Variants of a nanobody against a CdvA-like coiled-coil protein

The target is the CdvA-like coiled-coil domain-containing protein from Candidatus Bathyarchaeota.

Target sequence: MRDGTDEIIKTKLYGEIETLEQQYRALKGYLAGKDDNSLEIVGAAKGFRDTLNKISTRVLTLYTLEGQKTKITWDSLLTNIDNALETLKSSRSKPKPAIQLALNISEPKIEEVMSYLLTLKKSLQ

Starting nanobody, the first parent: EVQLVESGGGLVQPGGSLTLSCAASGFTFSDYIMAWYRQAPGKKRELVAYIDNDGIASYMKSVKGRFTISRDNAKNSVYLQMNSLRAEDTAVYYCAAVSNRYSEMYWGQGTLVTVSS

Backbone model:
């Protein structure tokens, strides 16, 4: 039996999901748009990755610590984005192709995650 | 090698206080959610309290207001201050660490708390 802290965490989670949706739309827009958006693309990818990491923490605390099983996993998506961002620090690779490749590799997982989070957000209203 | 070492357990009278400590090593402490679980004889292990990476803490209902979880990331330690102890709090208390990216949980060996006259 838990205290009322779950409501605080659920409020944070709802807002973080909305932020993630906005960040994903922005990232997709930069990737589809005019060519030299390197700073915007790196910033949007990092923001998306950081927000997703926060969301995974909320889900862990709300459900997994209480023994509730969830089928969603986060690690491959976070790792793919982290690898792309790390490669850009140490190479002459341009950000757009590197981030686009990470998203292309991750597409099935992104669809799974975003669908799960949409359902979860509705349950938090 | 991951290690979680609990200390501070013992025998205490009802209404008394104890502080449990857990020293962690072998992982990046600040990346983990830290928790205390307990297991009374003949019962399932149950979550007592946790504290996440942002410092947000949560408690089982029966200990709220009596127990306080805290963490010190500089010392790689988590604490459970237990006040107003009751016989029902008698259990082995376990420190646990869990990553938000992986399902793997690390456990300590446990420390016995006995609340008895």
């Amino acid at each position: 039996m838990r205290d009322g802290t779950d409501e605080i965490i659920k409020t944070k989670l709802y807002g973080e999901i909305e932020t993630l949706e906005q960040q994903y739309r922005a990232l997709k827009g930069y990737l589809a748009g005019k060519d030299d958006n390197s700073l915007e693309i790196v910033g949007a990818a990092k923001g998306f990755r950081d927000t997703l990491n926060k969301i995974s923490t909320r889900v862990l605390t709300l459900y997994t610590l209480e023994g509730q099983k969830t089928k969603i996993t986060w690690d491959s998506l976070l790792t793919n984005i982290d690898n792309a961002l790390e490669t850009l620090k140490s190479s002459r690779s341009k950000p757009k192709p590197a981030i686009q490749l990470a998203l292309n590799i991750s597409e099935p997982k992104i669809e799974e995650v975003m669908s799960y989070l949409l359902t979860l957000k509705k349950s938090l209203q | 090698e991951v290690q979680l070492v609990e200390s501070g357990g013992g025998l205490v009278q009802p209404g008394g206080s104890l502080t449990l400590s857990c020293a962690a090593s072998g992982f990046t402490f600040s990346d983990y959610i830290m928790a205390w679980y307990r297991q009374a004889p003949g019962k399932k292990r149950e979550l007592v309290a946790y504290i996440d990476n942002d410092g947000i803490a949560s408690y089982m209902k029966s200990v709220k207001g009596r127990f306080t979880i805290s963490r010190d990331n500089a010392k790689n330690s988590v604490y459970l201050q237990m006040n107003s102890l009751r016989a029902e709090d008698t259990a082995v208390y376990y420190c646990a660490a869990v990553s938000n990216r992986y399902s793997e949980m690390y456990w300590g060996q446990g420390t016995l708390v006995t609340v008895s006259s």

All structures and outcomes here are computed predictions, and none has been confirmed by experiment.

1. Q: Binder Arg101, in CDR3, forms a salt bridge with target Asp82, hydrogen-bonds to Thr79 and rests against Leu78, close to the like-charged Arg49. What does R101V do? A: It is predicted to be strongly deleterious. No reliable binding arrangement emerges, probably because a short, nonpolar valine cannot supply either polar contact.

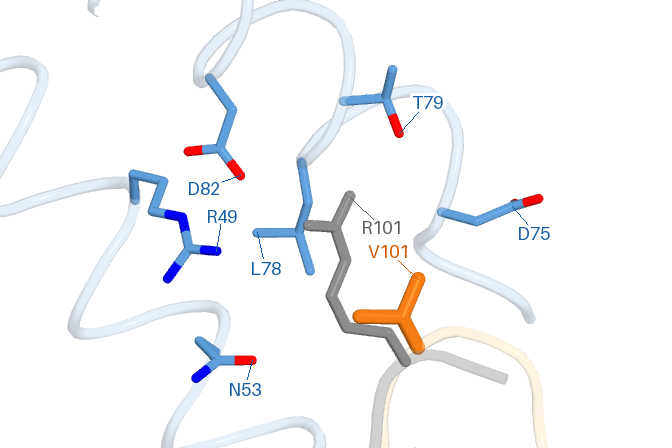
R101V, with the old side chain gray, the new one orange and target residues, including Leu78, Thr79 and Asp82, blue. Only one of the repeated predictions is pictured each time, with dashes for its possible hydrogen bonds; a bond that most other predictions lack is treated as absent in the text.

2. Q: How does R101H fare, putting histidine in place of the arginine that reaches target Thr79 and Asp82? A: This too is predicted to be strongly deleterious. The nanobody's placement is uncertain; histidine, shorter and mostly uncharged, is presumably a poor partner for the aspartate.

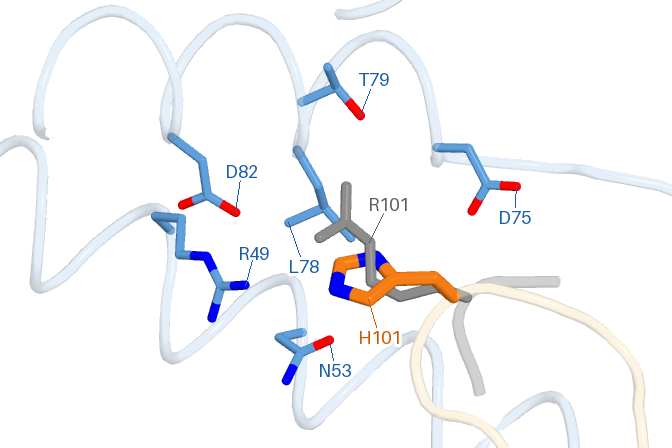
R101H near target Arg49, Thr79 and Asp82.

3. Q: Binder Ser58, in CDR2, hydrogen-bonds to Arg2 and Asp3 in the target's N-terminal loop and lies against Thr5. What follows from S58Y? A: A strongly deleterious effect is predicted. The complex is not modelled with confidence, and a bulky ring may simply not fit here.

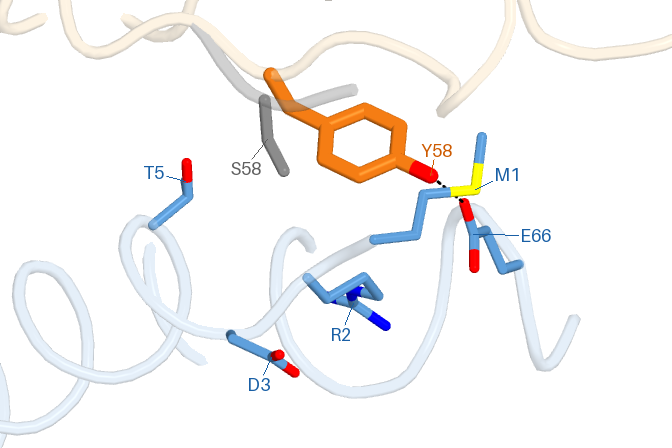
S58Y with target Arg2, Asp3, Thr5 and Glu66.

4. Q: What about S58D, which makes the serine beside target Arg2 and Asp3 acidic? A: The replacement is predicted to be deleterious. Its contacts are uncertain, but repulsion from Asp3 could outweigh any attraction to Arg2.

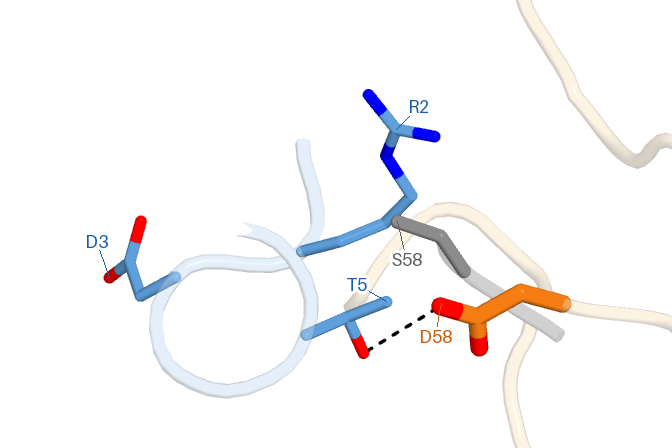
S58D beside target Arg2, Asp3 and Thr5.

5. Q: S58T retains a hydroxyl, the group serine offers to target Arg2 and Asp3, and adds a methyl. What is the effect? A: It is predicted to be strongly deleterious. There is no dependable structure to inspect, though branching next to the backbone may crowd the target's loop.

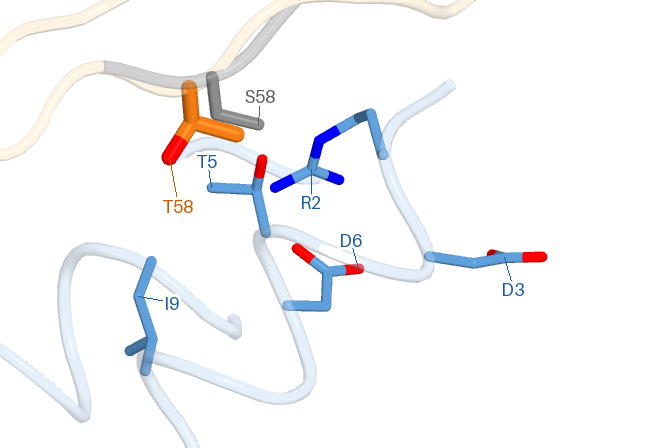
S58T with target Arg2, Asp3, Thr5, Asp6 and Ile9.

6. Q: Binder Tyr50, in CDR2, leans on the target's helical residues Thr61 and Leu65. How does Y50W compare? A: This variant is predicted to be deleterious. Its docking is unresolved; the larger indole may fit the helix surface less well than tyrosine.

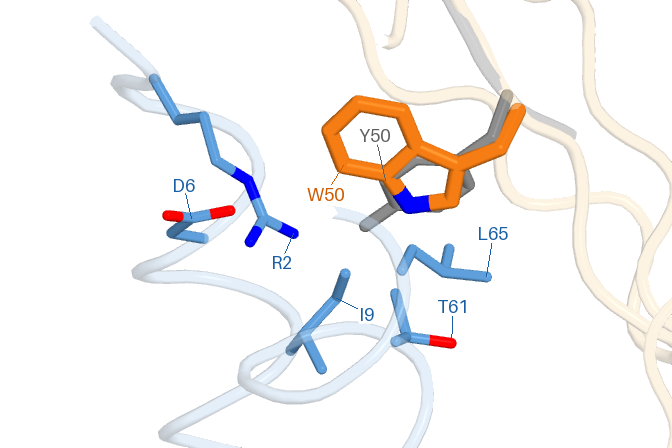
Y50W near target Ile9, Thr61 and Leu65.

7. Q: S58N places an amide where serine hydrogen-bonds to target Arg2 and Asp3. What happens? A: The prediction is deleterious. No clear arrangement results, and the likely lesson is that hydrogen-bonding ability is not enough without serine's small size.

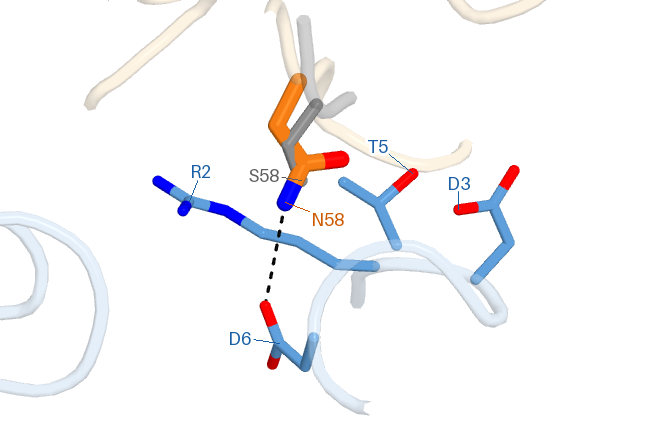
S58N with target Arg2, Asp3, Thr5 and Asp6.

8. Q: Binder Asn100, in CDR3, hydrogen-bonds to target Asn53 and Ser56 and nestles against Ser56 and Thr57. What does N100K do? A: It is predicted to be deleterious, so the starting design remains the parent. The new contacts cannot be assigned, but a long, charged lysine probably cannot reproduce the compact amide's hydrogen bonds.

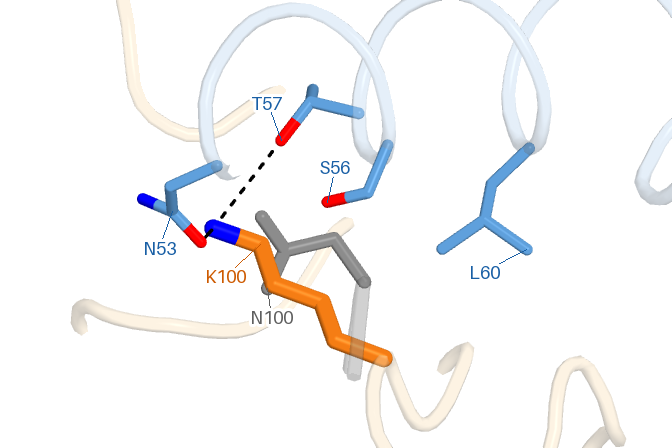
N100K with target Asn53, Ser56, Thr57 and Leu60.

9. Q: Binder Tyr102, in CDR3, only grazes target Asp75. What comes of Y102N? A: It is predicted to be beneficial, and this variant becomes the parent. Asn102 makes no consistent target contact, but binder Arg101 gains backbone-to-backbone hydrogen bonds with target Trp74 and Asp75. Removing the ring may let the loop settle closer.

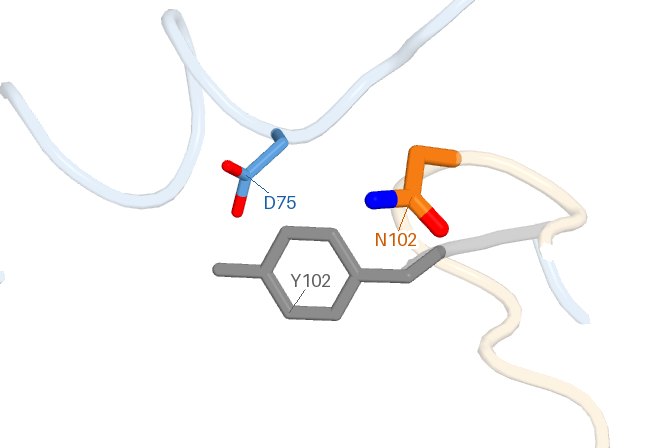
Y102N beside target Asp75.

10. Q: Besides those backbone bonds, binder Arg101 now has salt bridges to both Asp75 and Asp82 of the target. How does R101H fare in this parent? A: Again it is predicted to be strongly deleterious. The binding mode is unclear, and histidine likely lacks the reach and charge to serve the two acids.

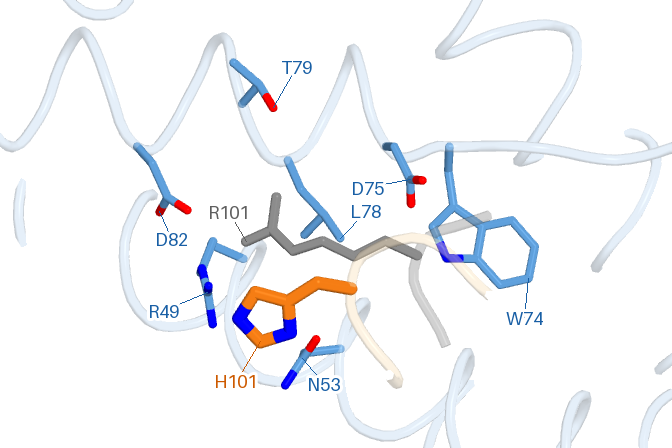
R101H with target Trp74, Asp75, Thr79 and Asp82.

11. Q: R101E reverses the charge of the arginine lying near target Arg49, Asp75 and Asp82. What is the result? A: A strongly deleterious effect is predicted. No trustworthy placement is found. Repulsion from the aspartates plausibly matters more than any pairing with Arg49.

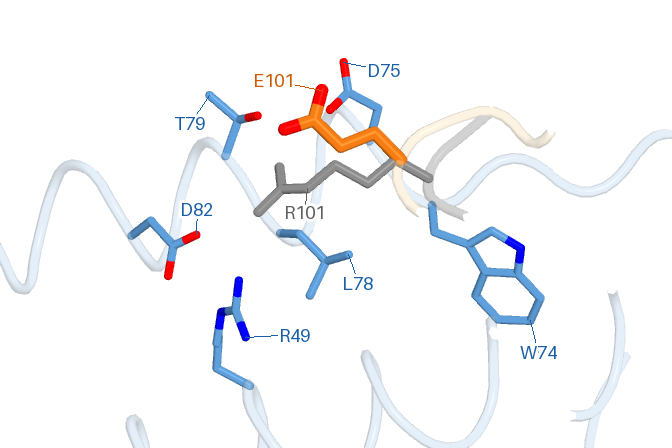
R101E laid onto the parent's pose, with target Arg49, Asp75 and Asp82.

12. Q: Binder Ile33, in CDR1, sits against target Thr57, Leu60 and Thr61. What does I33M do? A: The replacement is predicted to be strongly deleterious. The resulting geometry is uncertain, but this helix face may need a compact, branched side chain more than a long, flexible one.

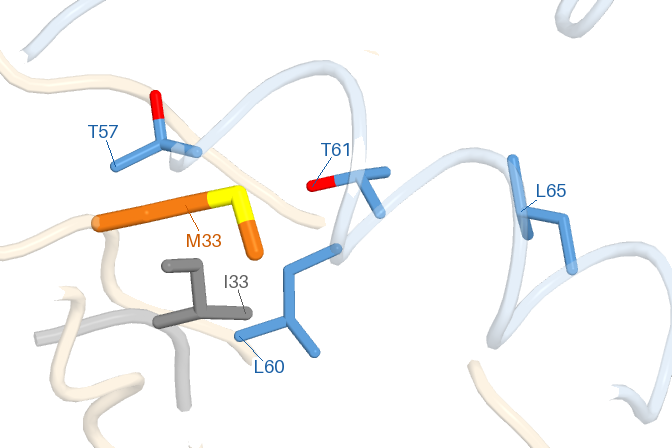
I33M with target Thr57, Leu60, Thr61 and Leu65.

13. Q: Binder Ser103, in CDR3, makes only glancing contact with target Leu60 and Thr64. What about S103D? A: It is predicted to be beneficial and joins Y102N in the parent. Asp103 rests against target Thr73, and binder Asn100 trades its contact with target Thr57 for Trp74. Binder Asp54 loses its salt bridge to target Arg58, and binder Val98 leaves target Leu60. A closer fit to the target's Thr73–Trp74 loop may outweigh these losses.

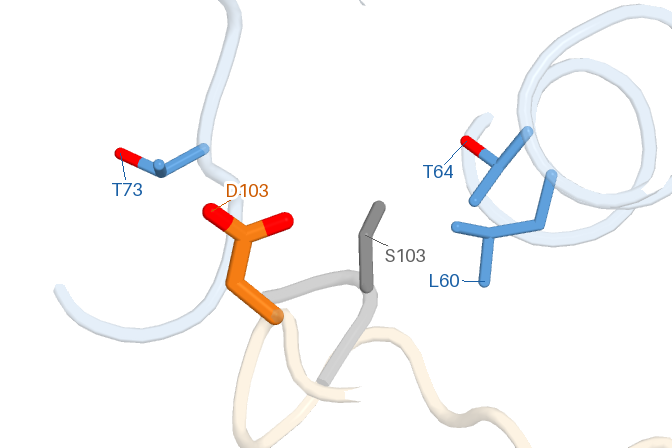
S103D with target Leu60, Thr64 and Thr73.

14. Q: Binder Arg101 still pairs with target Asp75 and Asp82 and contacts Leu78 and Thr79. What follows from R101D? A: This variant is predicted to be strongly deleterious. It yields no convincing complex, probably because a short acid both removes the salt bridges and repels their former partners.

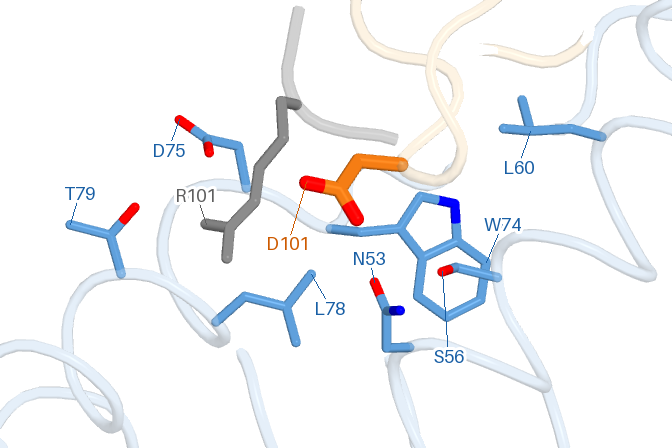
R101D laid onto the parent's pose, with target Trp74, Asp75, Leu78 and Thr79.

15. Q: Binder Ala57, in CDR2, just brushes target Thr5. How does A57T compare? A: It is predicted to be beneficial and is carried into the parent. The threonine still only brushes Thr5, while binder Ile56 regains a contact with target Ile9 that the starting design had. A small adjustment of CDR2 may be responsible.

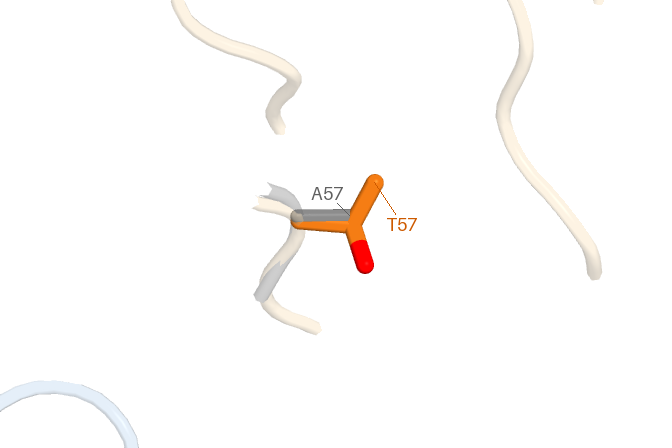
A57T, with no target residue close enough to be drawn.

16. Q: Binder Ser58 keeps its contacts with target Arg2, Asp3 and Thr5, and its backbone now also hydrogen-bonds to Arg2. What does S58D do here? A: The prediction is strongly deleterious. The nanobody shifts, and Asp58 has no stable target contact. Binder Tyr59 loses a backbone hydrogen bond to target Asp3, while binder Lys61 and Lys64 lose their packing against target Arg2 and Asp3, respectively. The added size and charge seem to unsettle this whole segment.

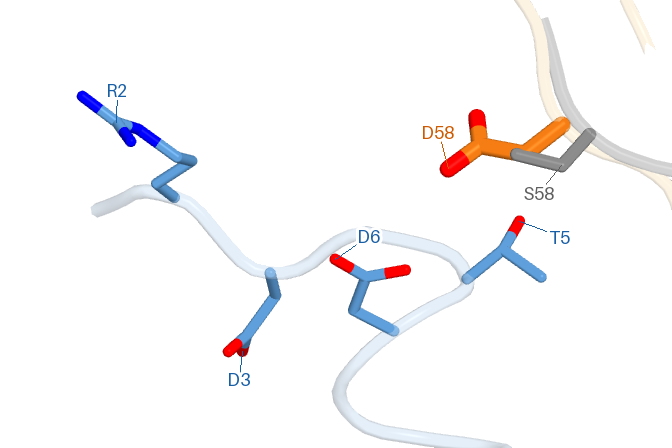
S58D with target Arg2, Asp3, Thr5 and Asp6.

17. Q: What happens with S58V, which puts a nonpolar group where serine meets target Arg2, Asp3 and Thr5? A: It is predicted to be strongly deleterious. The docking is again unreliable. Valine lacks the hydroxyl and shares threonine's branching, and both features probably count against it.

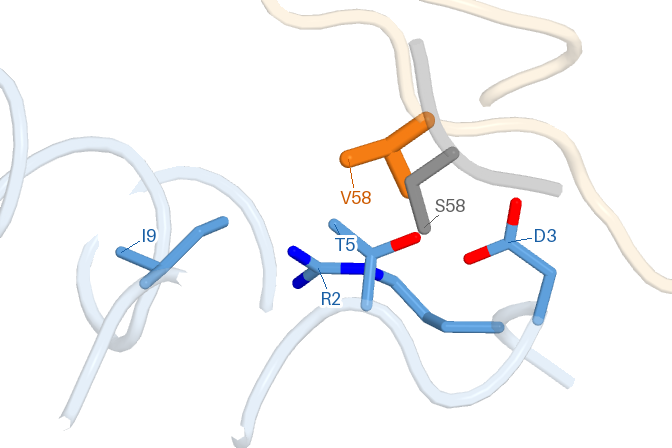
S58V with target Arg2, Asp3, Thr5 and Ile9.

18. Q: Binder Thr57 lightly touches target Thr5. What is the effect of T57V, which exchanges its hydroxyl for a methyl? A: It is predicted to be neutral, and the parent keeps threonine. Valine makes the same marginal contact, suggesting that the branched shape matters more here than the hydroxyl.

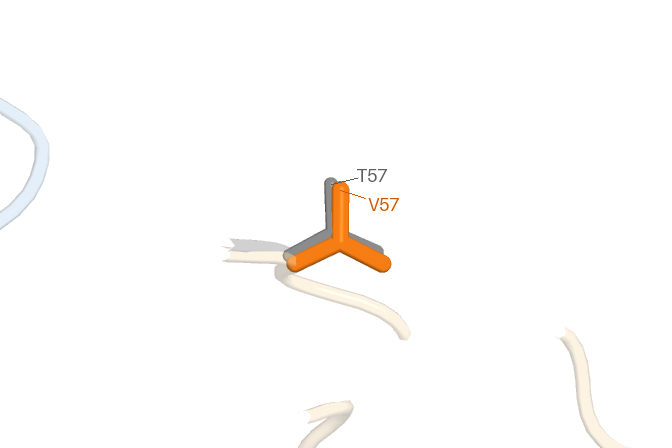
T57V, with no target residue near enough to appear.

The best design combines A57T, Y102N and S103D, and its confidently predicted interface ranks far above that of the starting design.

Final sequence: EVQLVESGGGLVQPGGSLTLSCAASGFTFSDYIMAWYRQAPGKKRELVAYIDNDGITSYMKSVKGRFTISRDNAKNSVYLQMNSLRAEDTAVYYCAAVSNRNDEMYWGQGTLVTVSS

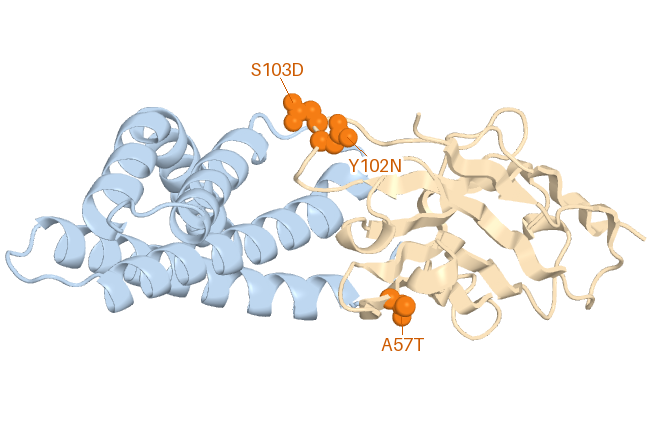
The whole final complex, with the target pale blue, the binder pale orange and side chains that differ from the start as orange spheres.

For this target, the predictions favor a long, positive arginine at binder position 101, reaching target Asp75, Thr79 and Asp82. They also favor a small, unbranched serine at 58, which holds the target's N-terminal loop together with binder Tyr59, Lys61 and Lys64. Between these sites, the binder's branched Ile33 and aromatic Tyr50 cover the target helix around Thr61, and the short amide of binder Asn100 bonds to target Asn53 and Ser56.

The predicted gains come from binder positions that previously made little contact: asparagine at 102, aspartate at 103, and threonine at 57, where valine does about as well. The predictions argue against shorter, uncharged or acidic residues at 101, larger or branched ones at 58, methionine at 33, tryptophan at 50 and lysine at 100.